The target is a transcriptional regulator from Rhizobium.

Target sequence: MNDVGSSRNSLTQKSELEVLAVAAIREHRRLIAADEAVYKEWTRASADPSFSAAVLKSLQDEYVARQKKSEVQQEELSEIIDALGYIPEVPLDKHE

Starting minibinder: SEALKEIRRFLERIFLEALSRSGRIKASEYRERFEELFEKFVKIIESGKSKEEIILEAMQIIQEFARKYFNVEVDKEELYESLEPIVDRIKAAQ

Here is the predicted structure of the unmutated complex.
Amino acid sequence: MNDVGSSRNSLTQKSELEVLAVAAIREHRRLIAADEAVYKEWTRASADPSFSAAVLKSLQDEYVARQKKSEVQQEELSEIIDALGYIPEVPLDKHE
Amino acid sequence: SEALKEIRRFLERIFLEALSRSGRIKASEYRERFEELFEKFVKIIESGKSKEEIILEAMQIIQEFARKYFNVEVDKEELYESLEPIVDRIKAAQ
Repeated sequence: MNDVGSSRNSLTQKSELEVLAVAAIREHRRLIAADEAVYKEWTRASADPSFSAAVLKSLQDEYVARQKKSEVQQEELSEIIDALGYIPEVPLDKHE
Repeated sequence: SEALKEIRRFLERIFLEALSRSGRIKASEYRERFEELFEKFVKIIESGKSKEEIILEAMQIIQEFARKYFNVEVDKEELYESLEPIVDRIKAAQ
């Protein structure tokens, strides 16, 4: 194995890890927003007596399922960050 | 305990999102700062204070940490809503 091939593989791995980290951070933000939306819907429904117990149960089940999905994704993000060695910058979109 | 694991996941969720706004933070530095914050959070939780006092104090240290070390703001309303169910579960277990 020559030195040039090894150096190129290392740079390619870091570039690929950073792409994965950026994508995982964007997914993390999306999941946070979705989890908050379901939580807010559930809390609103819980305070309104017009919502049935079945609807409340369905919302609660959705929140629990989202928490499990978010937990798995967060573990994947944490592993990618550790492998990369740093947290990349992923700017928030321009506010319009 | 399950409560401590939930607290750790919650804090990681917040800070992985927040730190990516400024970026280029070494993973080792993030881990060190995170453990400092986590220790302070656990101390507040174990203080025996009321739910409201625990939430408000936790919000303050999280916001101070975010500003001081990361130069980011964490939304107060979202932070309160995220902490409330965690503190409820912790109090129920005591």

All complexes described here are computer models, and the binding outcomes drawn from them are predictions, not measurements.

## Round 1: R21K

R21K, in the binder's first helix, is predicted to impair binding severely. Lysine keeps the positive charge and rests against target L92 as arginine does, while binder E17 loses its contact with target I32. These small differences do not explain so large a drop. The starting design remains the incumbent, the best so far.

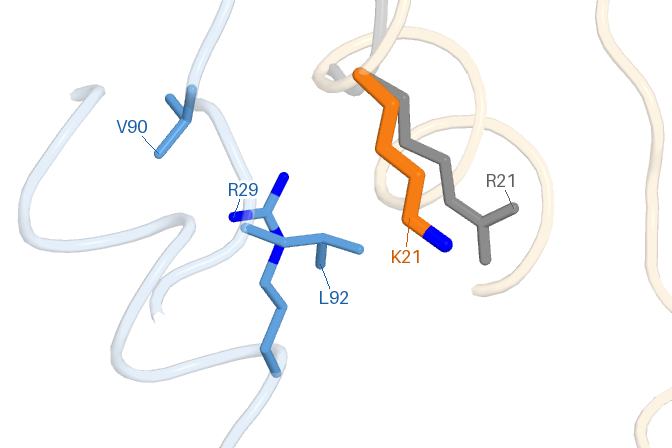
R21K near target R29, V90 and L92, with the old side chain gray, the new one orange and target residues blue. These views use one predicted model apiece and draw its polar contacts as dashes; only those that persist from model to model count as bonds in the text.

## Round 2: R13L

Computed binding goes down sharply with R13L, also in helix 1. Leucine still lies against target H28 and I32, but arginine's backbone hydrogen bond with H28 disappears, as does one between binder R24 and target I87. Nonpolar contact alone seems insufficient here.

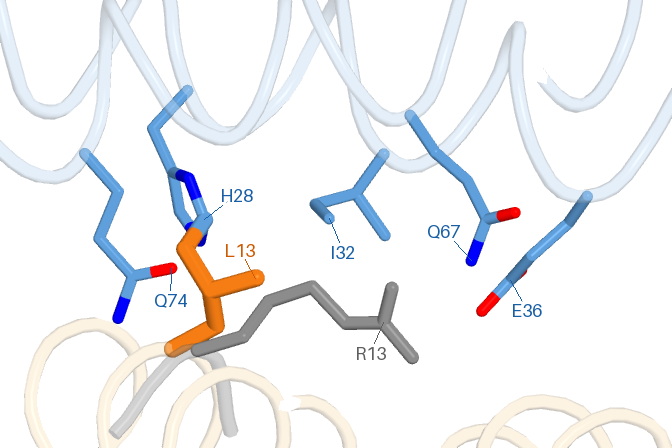
R13L beside target H28, I32 and Q74.

## Round 3: S20W, R24M, I25Y, R31H

Together, S20W, R24M, I25Y and R31H are computed to be highly unfavorable. In the incumbent, this stretch from helix 1 through a loop into helix 2 hydrogen-bonds to target R29, S78, Y86, I87 and V90 and forms salt bridges with E18 and D82. The variant cannot be placed reliably on the target, and no single substitution can be blamed.

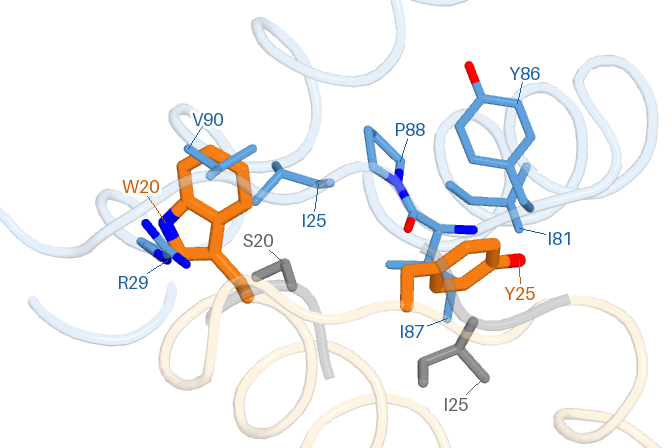
S20W and I25Y laid onto the incumbent's pose, near target I25, R29, I87 and V90.

## Round 4: E12A, R13L, S20K, E81D

A design with E12A, R13L and S20K in helix 1 and E81D in helix 4 is expected to be a much weaker binder. No dependable binding arrangement emerges. Binder E12 and E81 only graze the target in the incumbent, whereas R13 and S20 make hydrogen bonds. R13L, already costly alone, plausibly contributes.

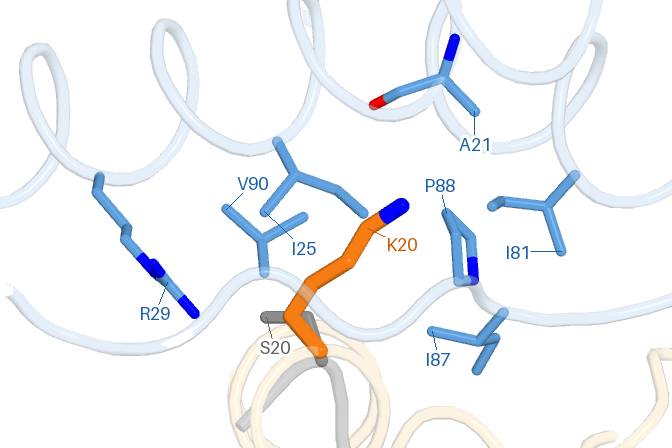
S20K overlaid on the incumbent's pose, among target I25, R29 and V90.

## Round 5: E12K

E12K reverses a charge on helix 1, and computed binding falls steeply. The glutamate only brushes target Q74, yet the lysine variant has no convincing placement. Direct contacts do not account for this sensitivity.

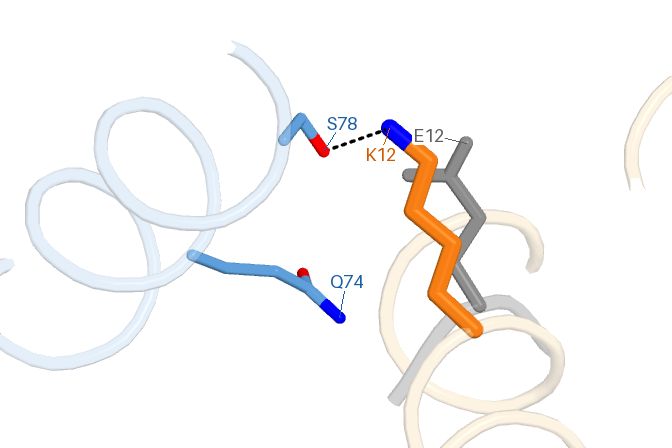
E12K with target Q74 and S78.

## Round 6: L16M

The helix 1 substitution L16M is predicted to impair binding. Leucine sits against target L77; the longer, more flexible methionine also reaches target I25 and I87, while binder E17 stops packing against target R29. Touching more residues need not mean fitting better, and branched leucine may suit this hydrophobic patch more closely.

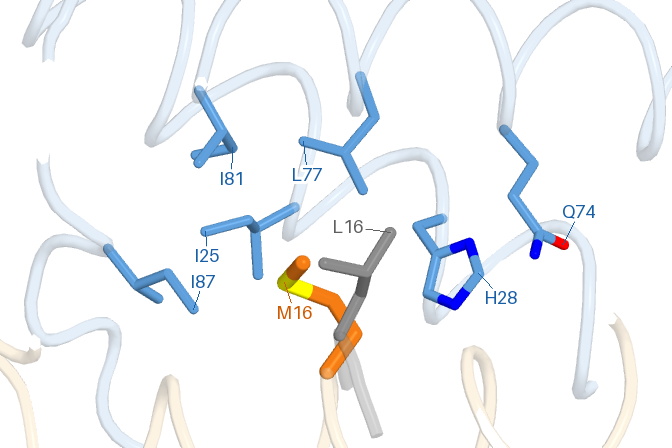
L16M among target I25, L77, I81 and I87.

## Round 7: R24E

R24E, in the loop after helix 1, is computed to be unfavorable. Glutamate still leans on target Y86 but gives up the salt bridge to E18 and the hydrogen bonds to Y86 and the I87 backbone. An acid is probably a poor partner for the acidic target E18.

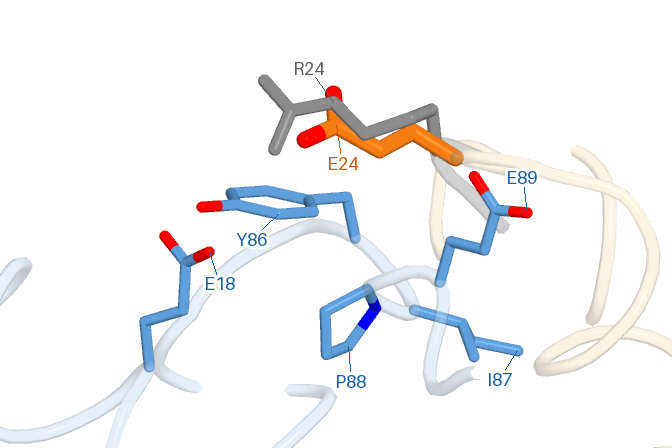
R24E near target E18, Y86 and I87.

## Round 8: E12V

E12V is expected to give a far weaker binder. As with lysine, replacing a glutamate that hardly meets target Q74 leaves the complex uncertain. E12 may support the binder's own helix or charge balance, though the contacts cannot establish this.

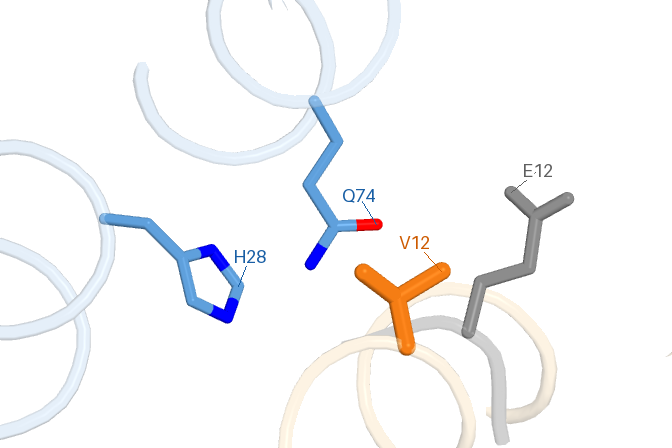
E12V with target H28 and Q74.

## Round 9: R13D

R13D is predicted to impair binding greatly. Aspartate stays against target H28 and I32 and hydrogen-bonds to H28 and Q74, in place of arginine's backbone bond with H28. Binder L16 gains target H28, while binder E17 loses target I32. Since hydrogen bonds are still made, arginine's reach or positive charge may be what is missing.

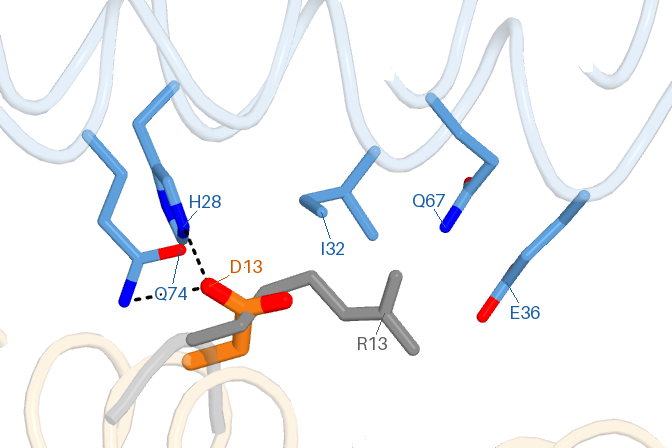
R13D facing target H28, I32 and Q74.

## Round 10: R9Y

Computed binding goes up with R9Y in helix 1, and this design becomes the incumbent. Tyrosine gives up the salt bridge to target E71 but spreads across S70, E71 and Q74, keeping the backbone hydrogen bond to Q74. Binder E6 and F10 now engage target Q67, and binder D88 hydrogen-bonds to target Y39, although binder R13 releases target H28. The broader contact may outweigh these losses.

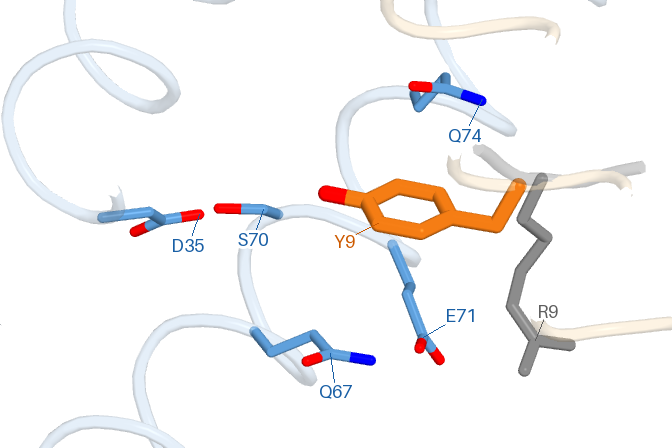
R9Y beside target Q67, S70, E71 and Q74.

## Round 11: S20D, R24N, R31L, E81Y

Adding S20D, R24N, R31L and E81Y to the new incumbent is computed to be very unfavorable. The model finds no trustworthy complex. Leucine cannot reproduce binder R31's side-chain bonds to target S78 and D82, but the binder's partners for target R29 and Y86 change too, so the cause is unresolved.

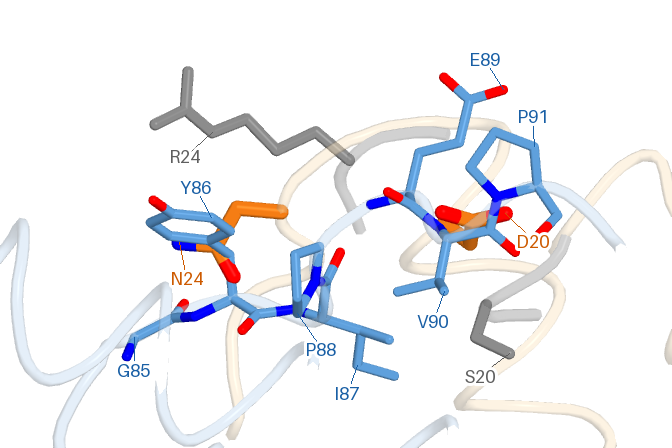
S20D and R24N laid onto the incumbent's pose, along target Y86, I87 and V90.

## Round 12: E6M, L19V, I25L, K26F

With E6M and L19V in helix 1 and I25L and K26F in the loop, computed binding drops far below the incumbent's. M6 loses glutamate's hydrogen bond to target Q67. V19 now packs against target I87, L25 keeps only its backbone bond there, and F26 stays peripheral. Binder F10 loses target Q67 and binder R31 a hydrogen bond to target S78; new contacts from binder E12, L16 and E17 apparently do not compensate.

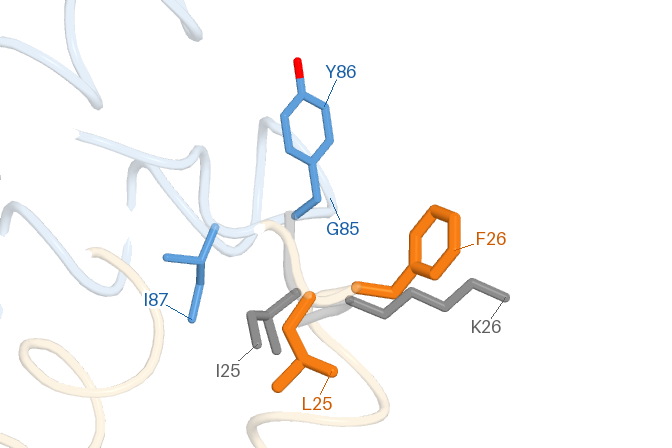
I25L and K26F next to target G85, Y86 and I87.

## Round 13: L19F, S20N, A27Y, R31A

The combination L19F, S20N, A27Y and R31A is predicted to impair binding heavily. The binder adopts a different pose. In helix 2, the small A27 lies against target G85 in the incumbent, whereas Y27 meets L77, S78, I81 and I87. The salt bridge from binder R31 to target D82 is gone, and N20 bonds to target I87 instead of R29 and V90. Added bulk and lost polar anchors may jointly drive the shift.

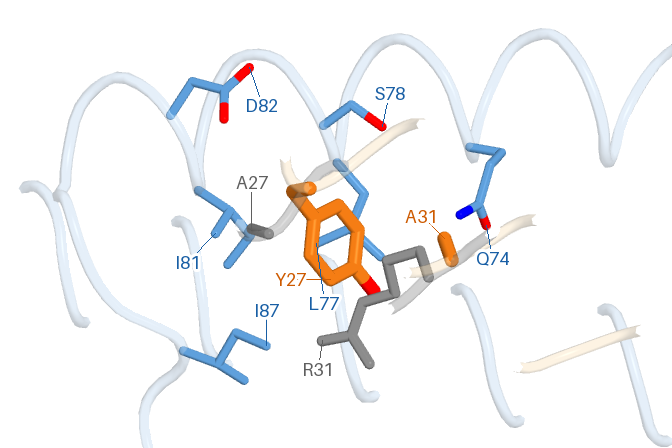
A27Y and R31A near target S78, I81 and D82, with the old binder laid onto the new pose.

## Round 14: D88E

D88E, in helix 4, is expected to make a weaker binder. Aspartate touches and hydrogen-bonds to target Y39, while glutamate finds no lasting partner. Binder E6 and F10 also lose target Q67, despite gains at binder E12 and L16. With charge unchanged, the extra methylene probably spoils the geometry.

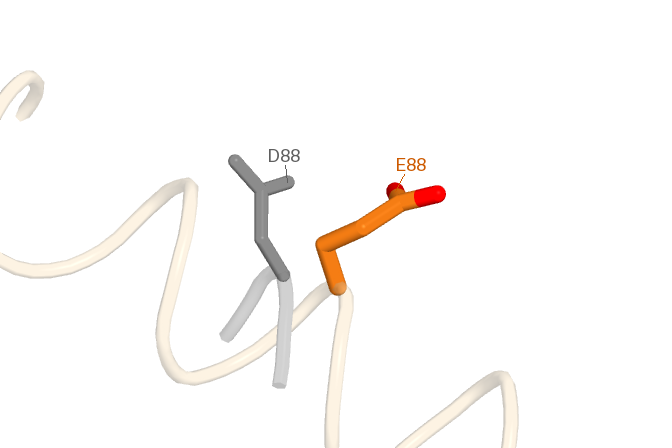
D88E, with the old binder laid onto the new pose and no target residue near enough to draw.

## Round 15: Y9K, F10M, R67K, E84K

Y9K, F10M, R67K and E84K together are predicted to improve binding, and all are carried forward in a new incumbent. K9 restores the salt bridge to target E71, and K84 in helix 4 settles against target Y39. M10 has only a light touch on target Y63 and Q67, and K67 in helix 3 makes no persistent contact. Binder R13 regains target H28 and reaches S70, while binder E6 and R89 lose hydrogen bonds to target Q67. Lysine's charged tip and long nonpolar stem plausibly suit a glutamate and an aromatic ring respectively, but the credit belongs to the whole set.

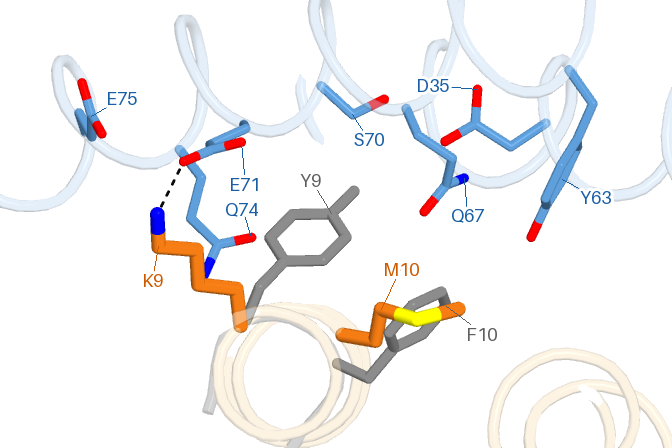
Y9K and F10M near target Y63, Q67, E71 and Q74.

## Round 16: S20F, R21Q, S22R, E81R

Computed binding goes down markedly with S20F, R21Q, S22R and E81R. F20 keeps the backbone bond to target V90 and touches I87, but lacks serine's hydroxyl for bonding to R29. Q21 leaves target L92, while R22 and R81 make little or no contact. Binder K9 also switches its salt bridge from target E71 to E75, and binder R13 loses its bond to target H28, so several losses may add up.

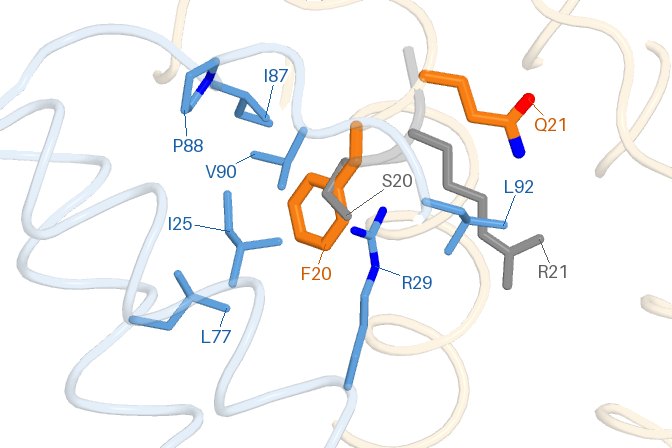
S20F and R21Q among target I25, R29, V90 and L92.

## Round 17: R13Y

R13Y is computed to be strongly unfavorable. The ring covers target H28, I32 and Q74 but makes none of arginine's hydrogen bonds to H28, Q67 and Q74. Binder K9 also loses its bonds to target E71 and Q74. Like leucine and aspartate, tyrosine seems unable to replace a long, positively charged hydrogen-bond donor.

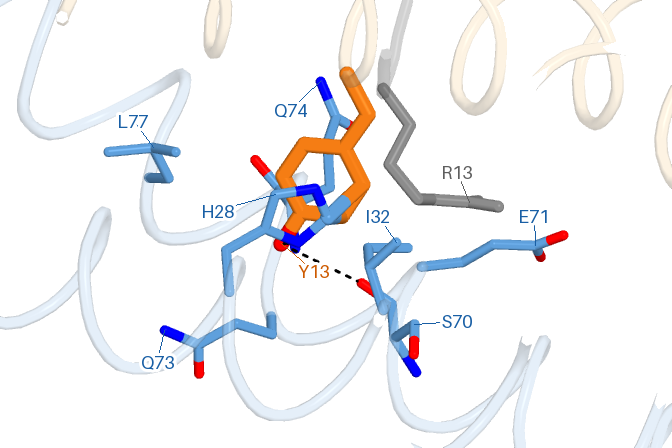
R13Y against target H28, I32 and Q74.

## Round 18: E17Y, S22A, R24E, S82A

The variant with E17Y, S22A, R24E and S82A is expected to be a weaker binder than the incumbent. Y17 and E24 retain some packing but forfeit salt bridges to target R29 and E18, respectively. A22 stays marginal, A82 bonds to target E36 through the backbone, and binder S20 loses target I25 and V90. The lost charge pairs are a likely cause, consistent with R24E alone.

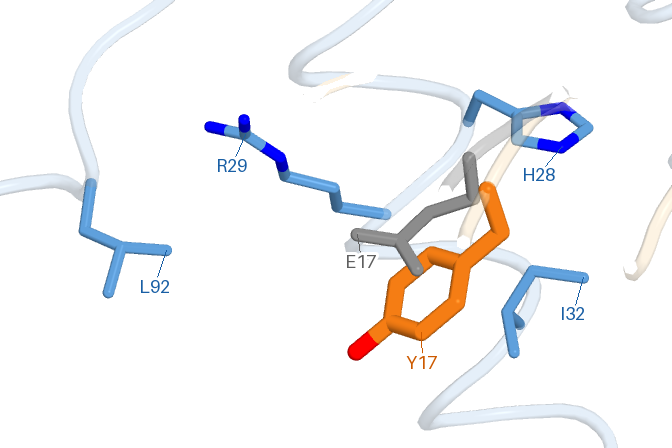
E17Y beside target H28, R29 and I32.

## The best design and what the target favors

The best design comes from round 15. It differs from the start by R9K, F10M, R67K and E84K, has a confidently modeled interface, and is expected to be a much stronger binder.

Final sequence: SEALKEIRKMLERIFLEALSRSGRIKASEYRERFEELFEKFVKIIESGKSKEEIILEAMQIIQEFAKKYFNVEVDKEELYESLKPIVDRIKAAQ

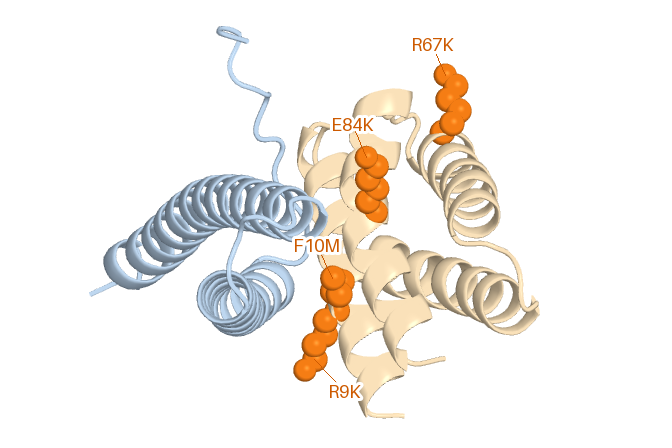
The final complex, with the target pale blue, the binder pale orange and side chains that differ from the start as orange spheres.

Along binder helix 1, the predictions favor arginine at 13, reaching target H28, Q67 and Q74, and leucine at 16, against target L77, I81 and I87. Binder position 9 is more permissive, accepting lysine or tyrosine against target E71. Binder E17 and the small, polar S20 complement target R29, though the evidence for both comes from combined substitutions.

Beyond that helix, the favored design pairs the backbone of binder S20, I25 and A27 with target V90, I87 and G85. Binder R24 and R31 supply positive charges for target E18 and D82. On helix 4, binder K84, P85 and the short, acidic D88 gather around target Y39.

The predictions argue against replacing binder R13, making position 24 acidic, or combining bulky residues near the target's loop with the loss of polar anchors. They also disfavor the seemingly mild L16M, R21K and D88E, and lysine or valine in place of binder E12, however little that glutamate touches the target.